Researcher: The target is a transcriptional regulator from Actinomycetota, possibly just one domain of it.

Target sequence: MFDTDQYWVQAAPFRALVARFLDLTGLPWPLIARHAGVPPAVVHRLLYGRDGRAPGRIPSDCARRLLAVDETQLVRLARDRYR

Starting nanobody, numbered sequentially along the chain: QVQLVESGGGLVQAGGSLRLSCAASGFTNPIFVARWYRQAPGKEREWVAAILISDGSAYYADSVKGRFTISRDNAKNTVYLQMNSLKPEDTAVYYCNVISERSGGTISVYWGQGTQVTVSA

The predicted pose of the binder on its target:
Amino acid sequence: MFDTDQYWVQAAPFRALVARFLDLTGLPWPLIARHAGVPPAVVHRLLYGRDGRAPGRIPSDCARRLLAVDETQLVRLARDRYR
Amino acid sequence: QVQLVESGGGLVQAGGSLRLSCAASGFTNPIFVARWYRQAPGKEREWVAAILISDGSAYYADSVKGRFTISRDNAKNTVYLQMNSLKPEDTAVYYCNVISERSGGTISVYWGQGTQVTVSA
């Protein structure tokens, strides 16, 4: 049975969002994925694609989790890690 | 000069409703995403809702699902948060947040000043 709340959304805004998180913090992308609660494979595909091809869509739950990230909390995480 | 101006906060009794607005101005590039966050006294700021501007897809924190509705008016560059069935636990400063494209292929994130919502028992 399919999850009735799961669907797919355009990936491009989320690729930009993850790239912003990296630029803002200098954190390794796996820590970004862990903080957001998004599977590393999804974040990796957003950033690097598969065989150089960017994904067109991502699962809506992953989108929701990325949108819920507070950049201020990420900045604090980076400060704690790199002090 | 980019500005986000929140309005619509105030004092309301439990069970009541408020509609917050976030008017965006000075943007020269498309807005991708608008979000609402809130921060209660002594707590960390938390995400409340988000809307993708391109298709209107909306997402909510579990604590507000079914009570709050985020929406947009692209002609006015304004995002709304309709808050119904308000509870004292919803008392917080509410912040608008916007993600837009920048020249050069990066993005920018902007925050509003916040608007106080107080829900009395």

Modeller: Every structure and outcome here is computed, and none comes from a binding measurement.

Researcher: What does Tyr59 to Ser do, in the binder's CDR2?

Modeller: It is predicted to be very harmful. The tyrosine lies against the target's Arg64 and Leu67, whereas the serine mutant has no reliable binding mode. Serine is probably too small to cover that surface.

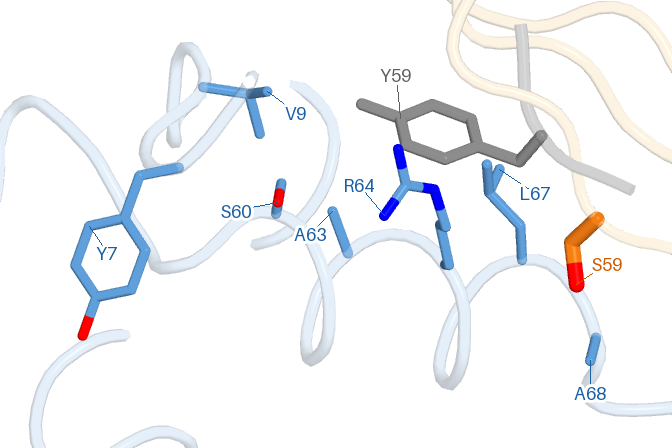
Tyr59 to Ser near target Arg64 and Leu67, with the old side chain gray, the new one orange and target residues blue. The close-ups each come from a single predicted structure, whose polar contacts are dashed; some don't hold up in repeat predictions, and the text doesn't count them.

Researcher: How about Leu52 to Ile in CDR2, with Ser108 to Arg and Val109 to Gly in CDR3?

Modeller: This mutant outperforms the start in silico and becomes the working design. Leu52 meets only the target's Phe14, while isoleucine adds Pro13 and Leu67, all nonpolar partners. Residue 108 just grazes target Arg20 either way, and Gly109 gives up valine's packing against Arg20 and Glu71. Binder Tyr37 and Ile107 also lose contacts, and no single substitution can take the credit.

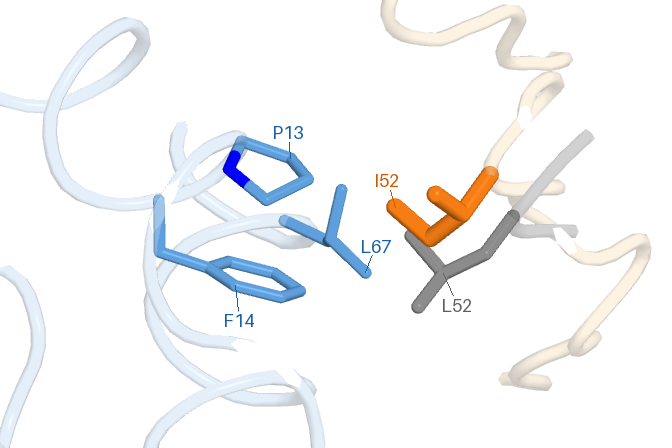
Leu52 to Ile, with target Pro13, Phe14 and Leu67.

Researcher: And Tyr59 to Pro?

Modeller: It underperforms badly in silico. Tyrosine's contacts with target Ala63, Arg64 and Leu67 give way to an uncertain placement. Like serine, proline lacks the broad ring, and it may also distort the backbone.

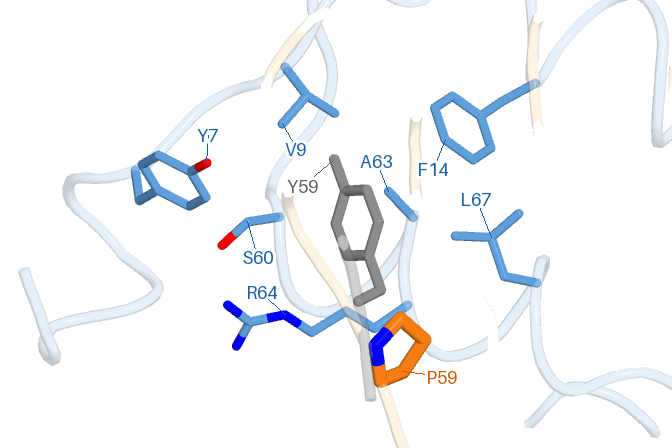
Tyr59 to Pro, with target Ala63, Arg64 and Leu67.

Researcher: What about Phe32 to Leu and Arg35 to Gln in CDR1, plus Ile107 to Ala?

Modeller: Together they are predicted to be harmful. Arg35 hydrogen-bonds to the target backbone at Leu67 and Val69 and forms a salt bridge with Glu71; the shorter, neutral glutamine does neither. Leu32 and Ala107 also loosen contact with target Ala16, and Ala107 with Arg20, so the blame may be shared.

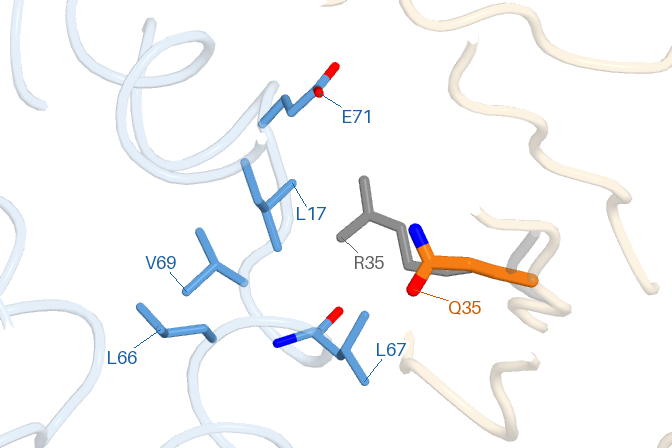
Arg35 to Gln, with target Leu67, Val69 and Glu71.

Researcher: Suppose we shorten Ile52 to Val.

Modeller: That is predicted to be helpful, and valine joins the working design. It keeps target Pro13 but drops Phe14 and Leu67 in this model, so the contacts don't explain the gain.

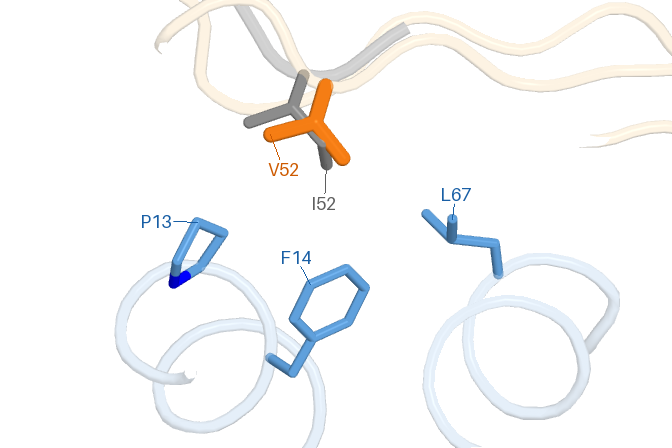
Ile52 to Val, with target Pro13, Phe14 and Leu67.

Researcher: How does Ile107 to Leu fare in CDR3?

Modeller: It outperforms the working design by a wide margin in silico and is carried forward. Isoleucine contacts target Arg20 through both packing and a backbone hydrogen bond, while leucine rests against Ala16 as well as Arg20. Branching farther from the backbone may suit this helix surface better.

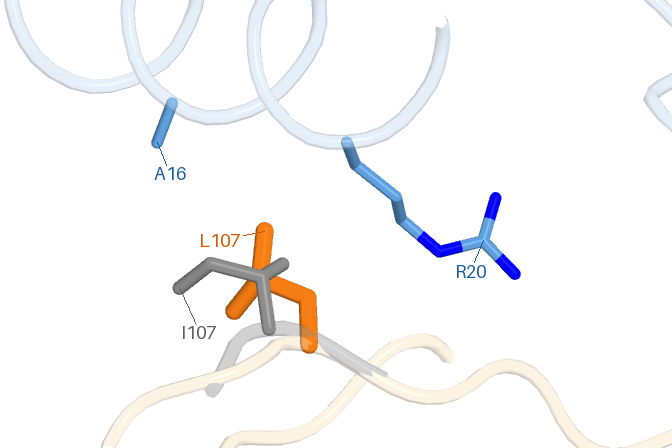
Ile107 to Leu, with target Ala16 and Arg20.

Researcher: What happens with Gly109 to Arg?

Modeller: The substitution is predicted to be severely harmful. Glycine only skims target Arg20, and with arginine the complex cannot be modelled reliably. A long, positive side chain beside another arginine could cause crowding and repulsion.

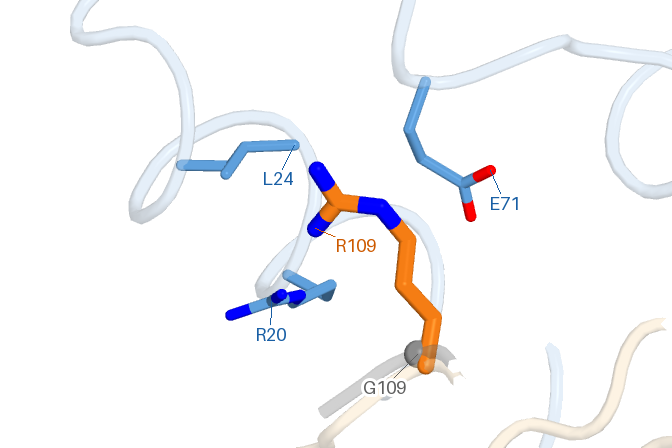
Gly109 to Arg, with target Arg20, Leu24 and Glu71.

Researcher: And Ser103 to Arg, in the same loop?

Modeller: It is predicted to be harmless but brings no gain, so serine stays. Neither side chain engages the target consistently.

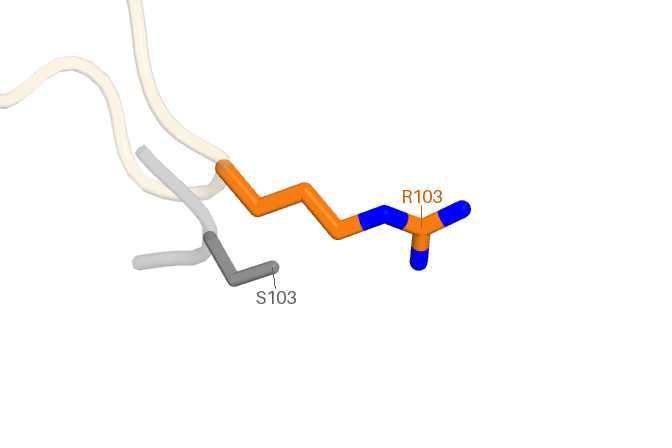
Ser103 to Arg, with no target residue close enough to draw.

Researcher: What does Phe32 to Lys do?

Modeller: It performs about level with the working design in silico and is not kept. The ring sits against target Pro13 and Ala16, while lysine finds no lasting partner, suggesting those contacts are dispensable.

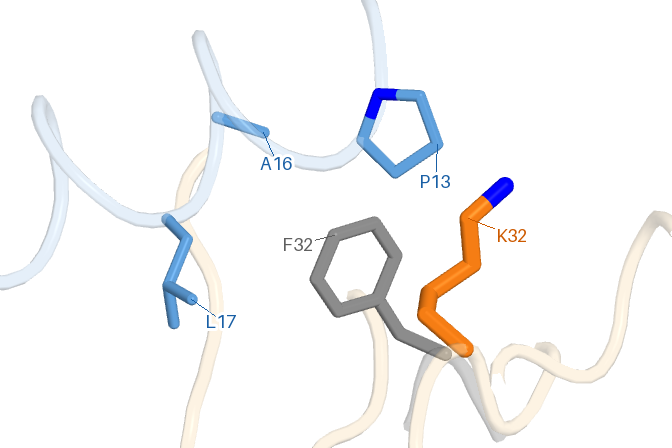
Phe32 to Lys, with target Pro13, Ala16 and Leu17.

Researcher: Take Ser57 to Asn and Ala58 to Thr in CDR2, with Ile99 to Leu in CDR3.

Modeller: The combination is predicted to be helpful, and all three enter the working design. Asn57 gains a faint contact with target Val9, Thr58 loses one with Tyr7, and residue 99 leans on Arg20 before and after. These small differences neither explain the gain nor single out a substitution.

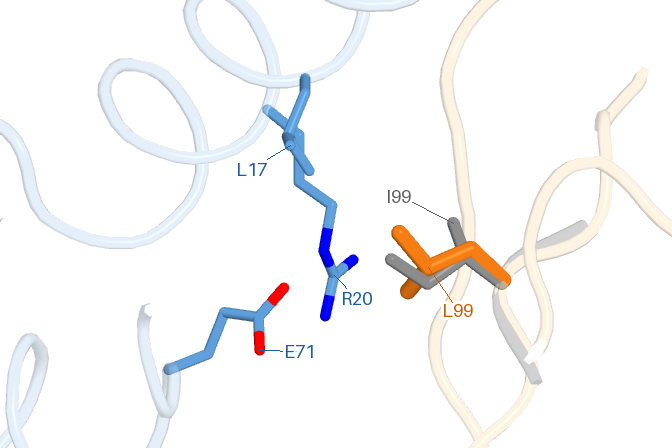
Ile99 to Leu, with target Leu17, Arg20 and Glu71.

Researcher: How about Ala50 to Val in CDR2?

Modeller: That mutant underperforms sharply in silico. Both residues touch target Leu67, but with valine, binder Trp47 loses its Leu67 contact and Arg35 its salt bridge to Glu71. Binder Phe32 and Leu107 find new partners without making up for it. The extra bulk seems to disturb a snug fit.

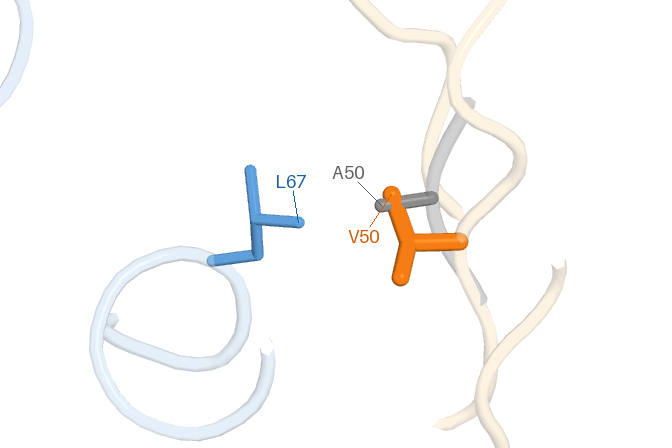
Ala50 to Val, with target Leu67.

Researcher: What about Phe32 to Ile?

Modeller: It is predicted to be harmless, with no advantage. Isoleucine leaves target Ala16 and only brushes Pro13. Elsewhere, binder Thr106 gains a hydrogen bond to the target's Arg20 backbone while Val52 slips off Leu67.

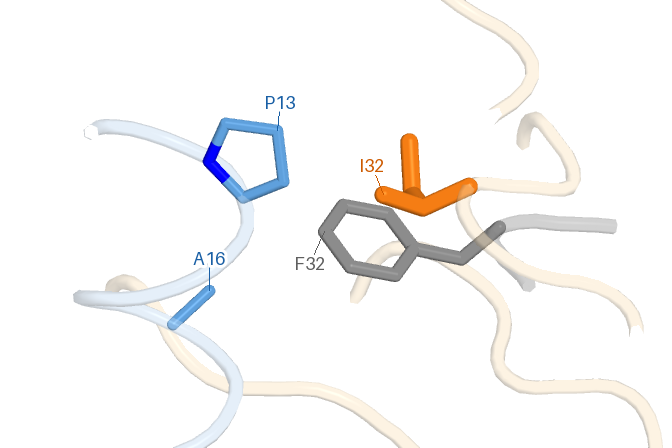
Phe32 to Ile, with target Pro13 and Ala16.

Researcher: And Phe32 to Val?

Modeller: In silico it roughly matches the working design, which retains phenylalanine. Valine holds target Pro13 but not Ala16, and binder Thr106 and Val52 respond much as they do with isoleucine. This position appears tolerant.

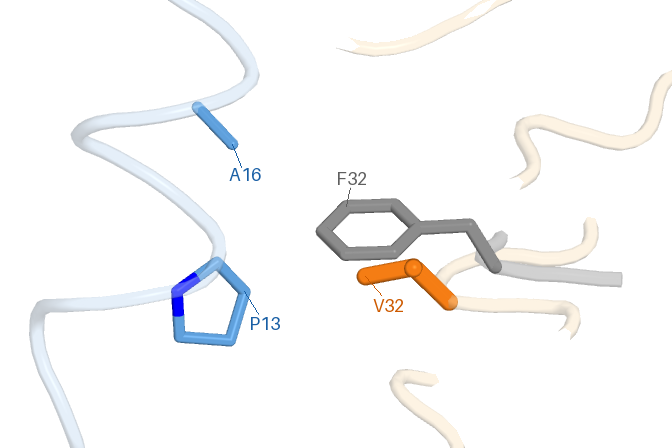
Phe32 to Val, with target Pro13 and Ala16.

Researcher: What if Val52 goes to Tyr?

Modeller: Tyrosine is predicted to be harmful. Valine contacts target Pro13 and Leu67 in the working design, and the ring adds Phe14. However, binder Val33 loses Leu67, Tyr59 loses Ala63, and binder Lys65 approaches the like-charged target Arg64. A large residue here probably unsettles its neighbours.

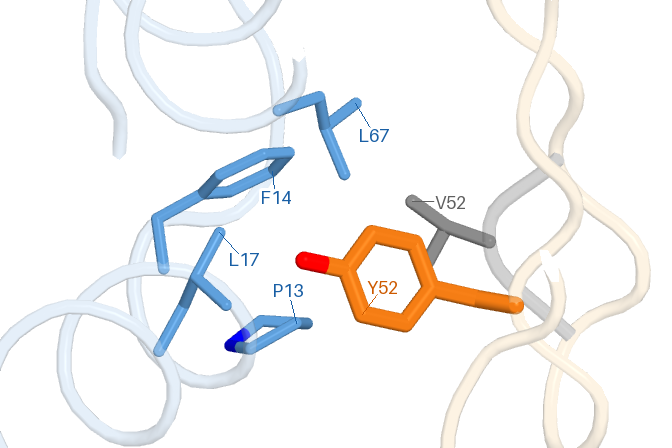
Val52 to Tyr, with target Pro13, Phe14 and Leu67.

Researcher: Consider Phe32 to Ile, Arg35 to Tyr and Tyr59 to Trp together.

Modeller: This mutant underperforms in silico. Trp59 keeps tyrosine's partners, adds target Val9 and Phe14, and hydrogen-bonds to the Ser60 backbone, while Ile32 keeps only Pro13. Tyr35 rests on Leu67 without arginine's hydrogen bonds or salt bridge, and binder Tyr37 loses Val69 and Asp70. Those polar losses may outweigh the added packing.

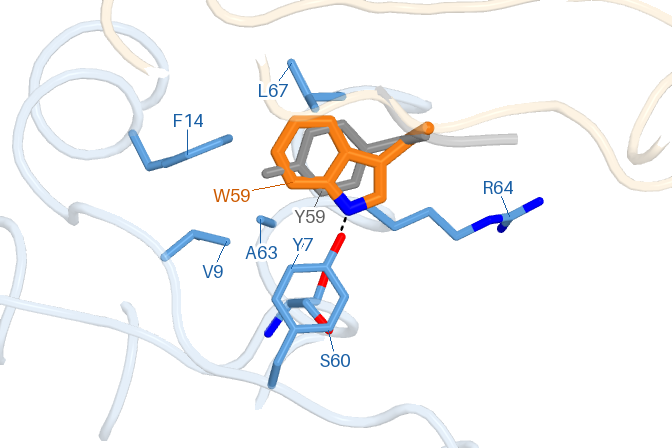
Tyr59 to Trp, with target Val9, Phe14, Ser60, Arg64 and Leu67.

Researcher: What about Ser54 to Pro in CDR2, with Tyr59 to His and Leu99 to Glu?

Modeller: The set is predicted to be highly harmful, and no dependable complex emerges. It alters a light contact with target Pro13, shrinks the ring over Arg64 and Leu67, and replaces nonpolar packing against Arg20 with a charge. Their effects cannot be separated.

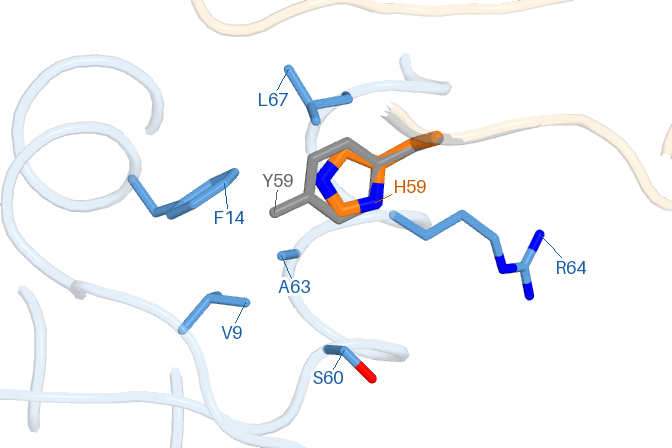
Tyr59 to His, laid onto the earlier design's pose, with target Ala63, Arg64 and Leu67.

Researcher: And Arg35 to Tyr alone?

Modeller: It underperforms heavily in silico. Packing against target Leu67 replaces the backbone hydrogen bonds and Glu71 salt bridge, the binder shifts, and its Trp47 loses Leu67. The milder loss in the triple mutant with Tyr35 hints that the other substitutions there compensate somewhat.

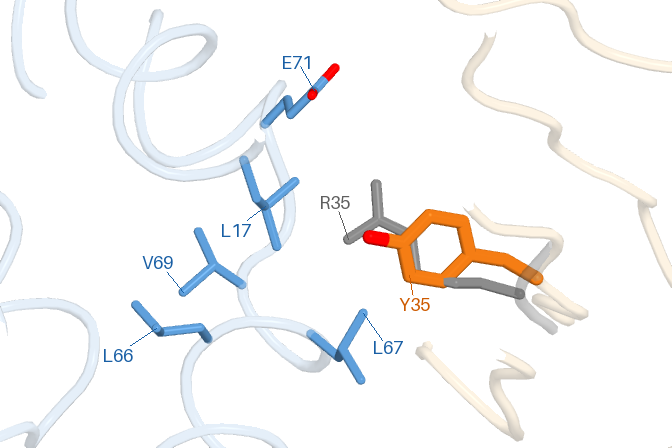
Arg35 to Tyr, with target Leu67, Val69 and Glu71.

Researcher: How do Ala50 to Leu, Leu99 to Tyr and Thr106 to Tyr fare?

Modeller: They are predicted to be very harmful as a group, leaving the binder's position unresolved. The original residues meet target Leu67, Arg20 and, faintly, Asp23. Crowding at position 50 would fit the valine result, but all three side chains grow.

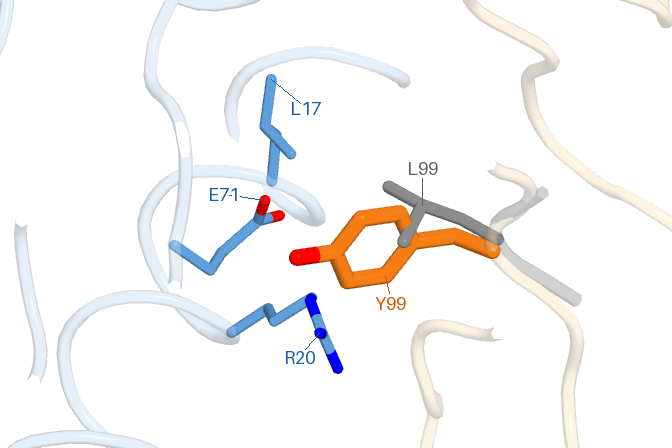
Leu99 to Tyr, laid onto the earlier design's pose, with target Leu17, Arg20 and Glu71.

Researcher: What does Arg35 to Ile do?

Modeller: It underperforms drastically in silico, with no trustworthy binding mode. Isoleucine's side chain can neither donate hydrogen bonds to the target backbone nor pair with Glu71, again suggesting that arginine's reach and charge matter.

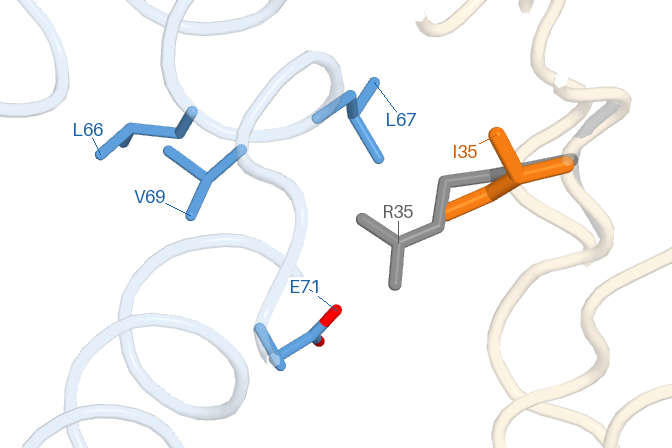
Arg35 to Ile, laid onto the earlier design's pose, with target Leu67, Val69 and Glu71.

Researcher: Which design is best overall?

Modeller: The working design carrying Val52, Asn57, Thr58, Leu99, Leu107, Arg108 and Gly109. It far outperforms the start in silico, and its interface is modelled with confidence.

Final sequence: QVQLVESGGGLVQAGGSLRLSCAASGFTNPIFVARWYRQAPGKEREWVAAIVISDGNTYYADSVKGRFTISRDNAKNTVYLQMNSLKPEDTAVYYCNVLSERSGGTLRGYWGQGTQVTVSA

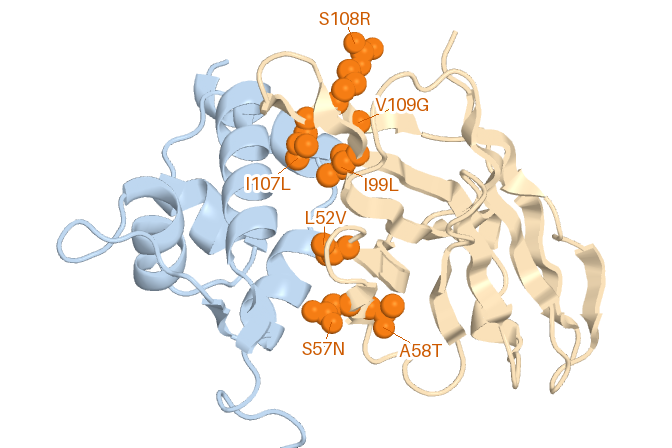
The whole final complex, with the target pale blue, the binder pale orange and side chains that differ from the start as orange spheres.

Researcher: So what does this target want from a binder?

Modeller: The predictions favor a close, largely nonpolar fit around target Leu67, made by binder Val33, Trp47, a small Ala50, a compact Val52 and a broad ring at Tyr59. Beside it, they favor Arg35 for bonding to the target backbone and Glu71. Framework residues, never varied here, extend that polar patch: Tyr37 meets target Val69 and Asp70, Arg45 meets Asp70, Thr72 and Gln73, and Glu44 pairs with Arg76.

Along the target's Ala16 and Arg20, the predictions favor leucine at binder position 107, with Leu99 also against Arg20. Binder positions 32 and 103 tolerate the single substitutions tried. They disfavor replacing Arg35, putting serine or proline at 59, adding bulk at 50 or 52, and placing arginine at 109.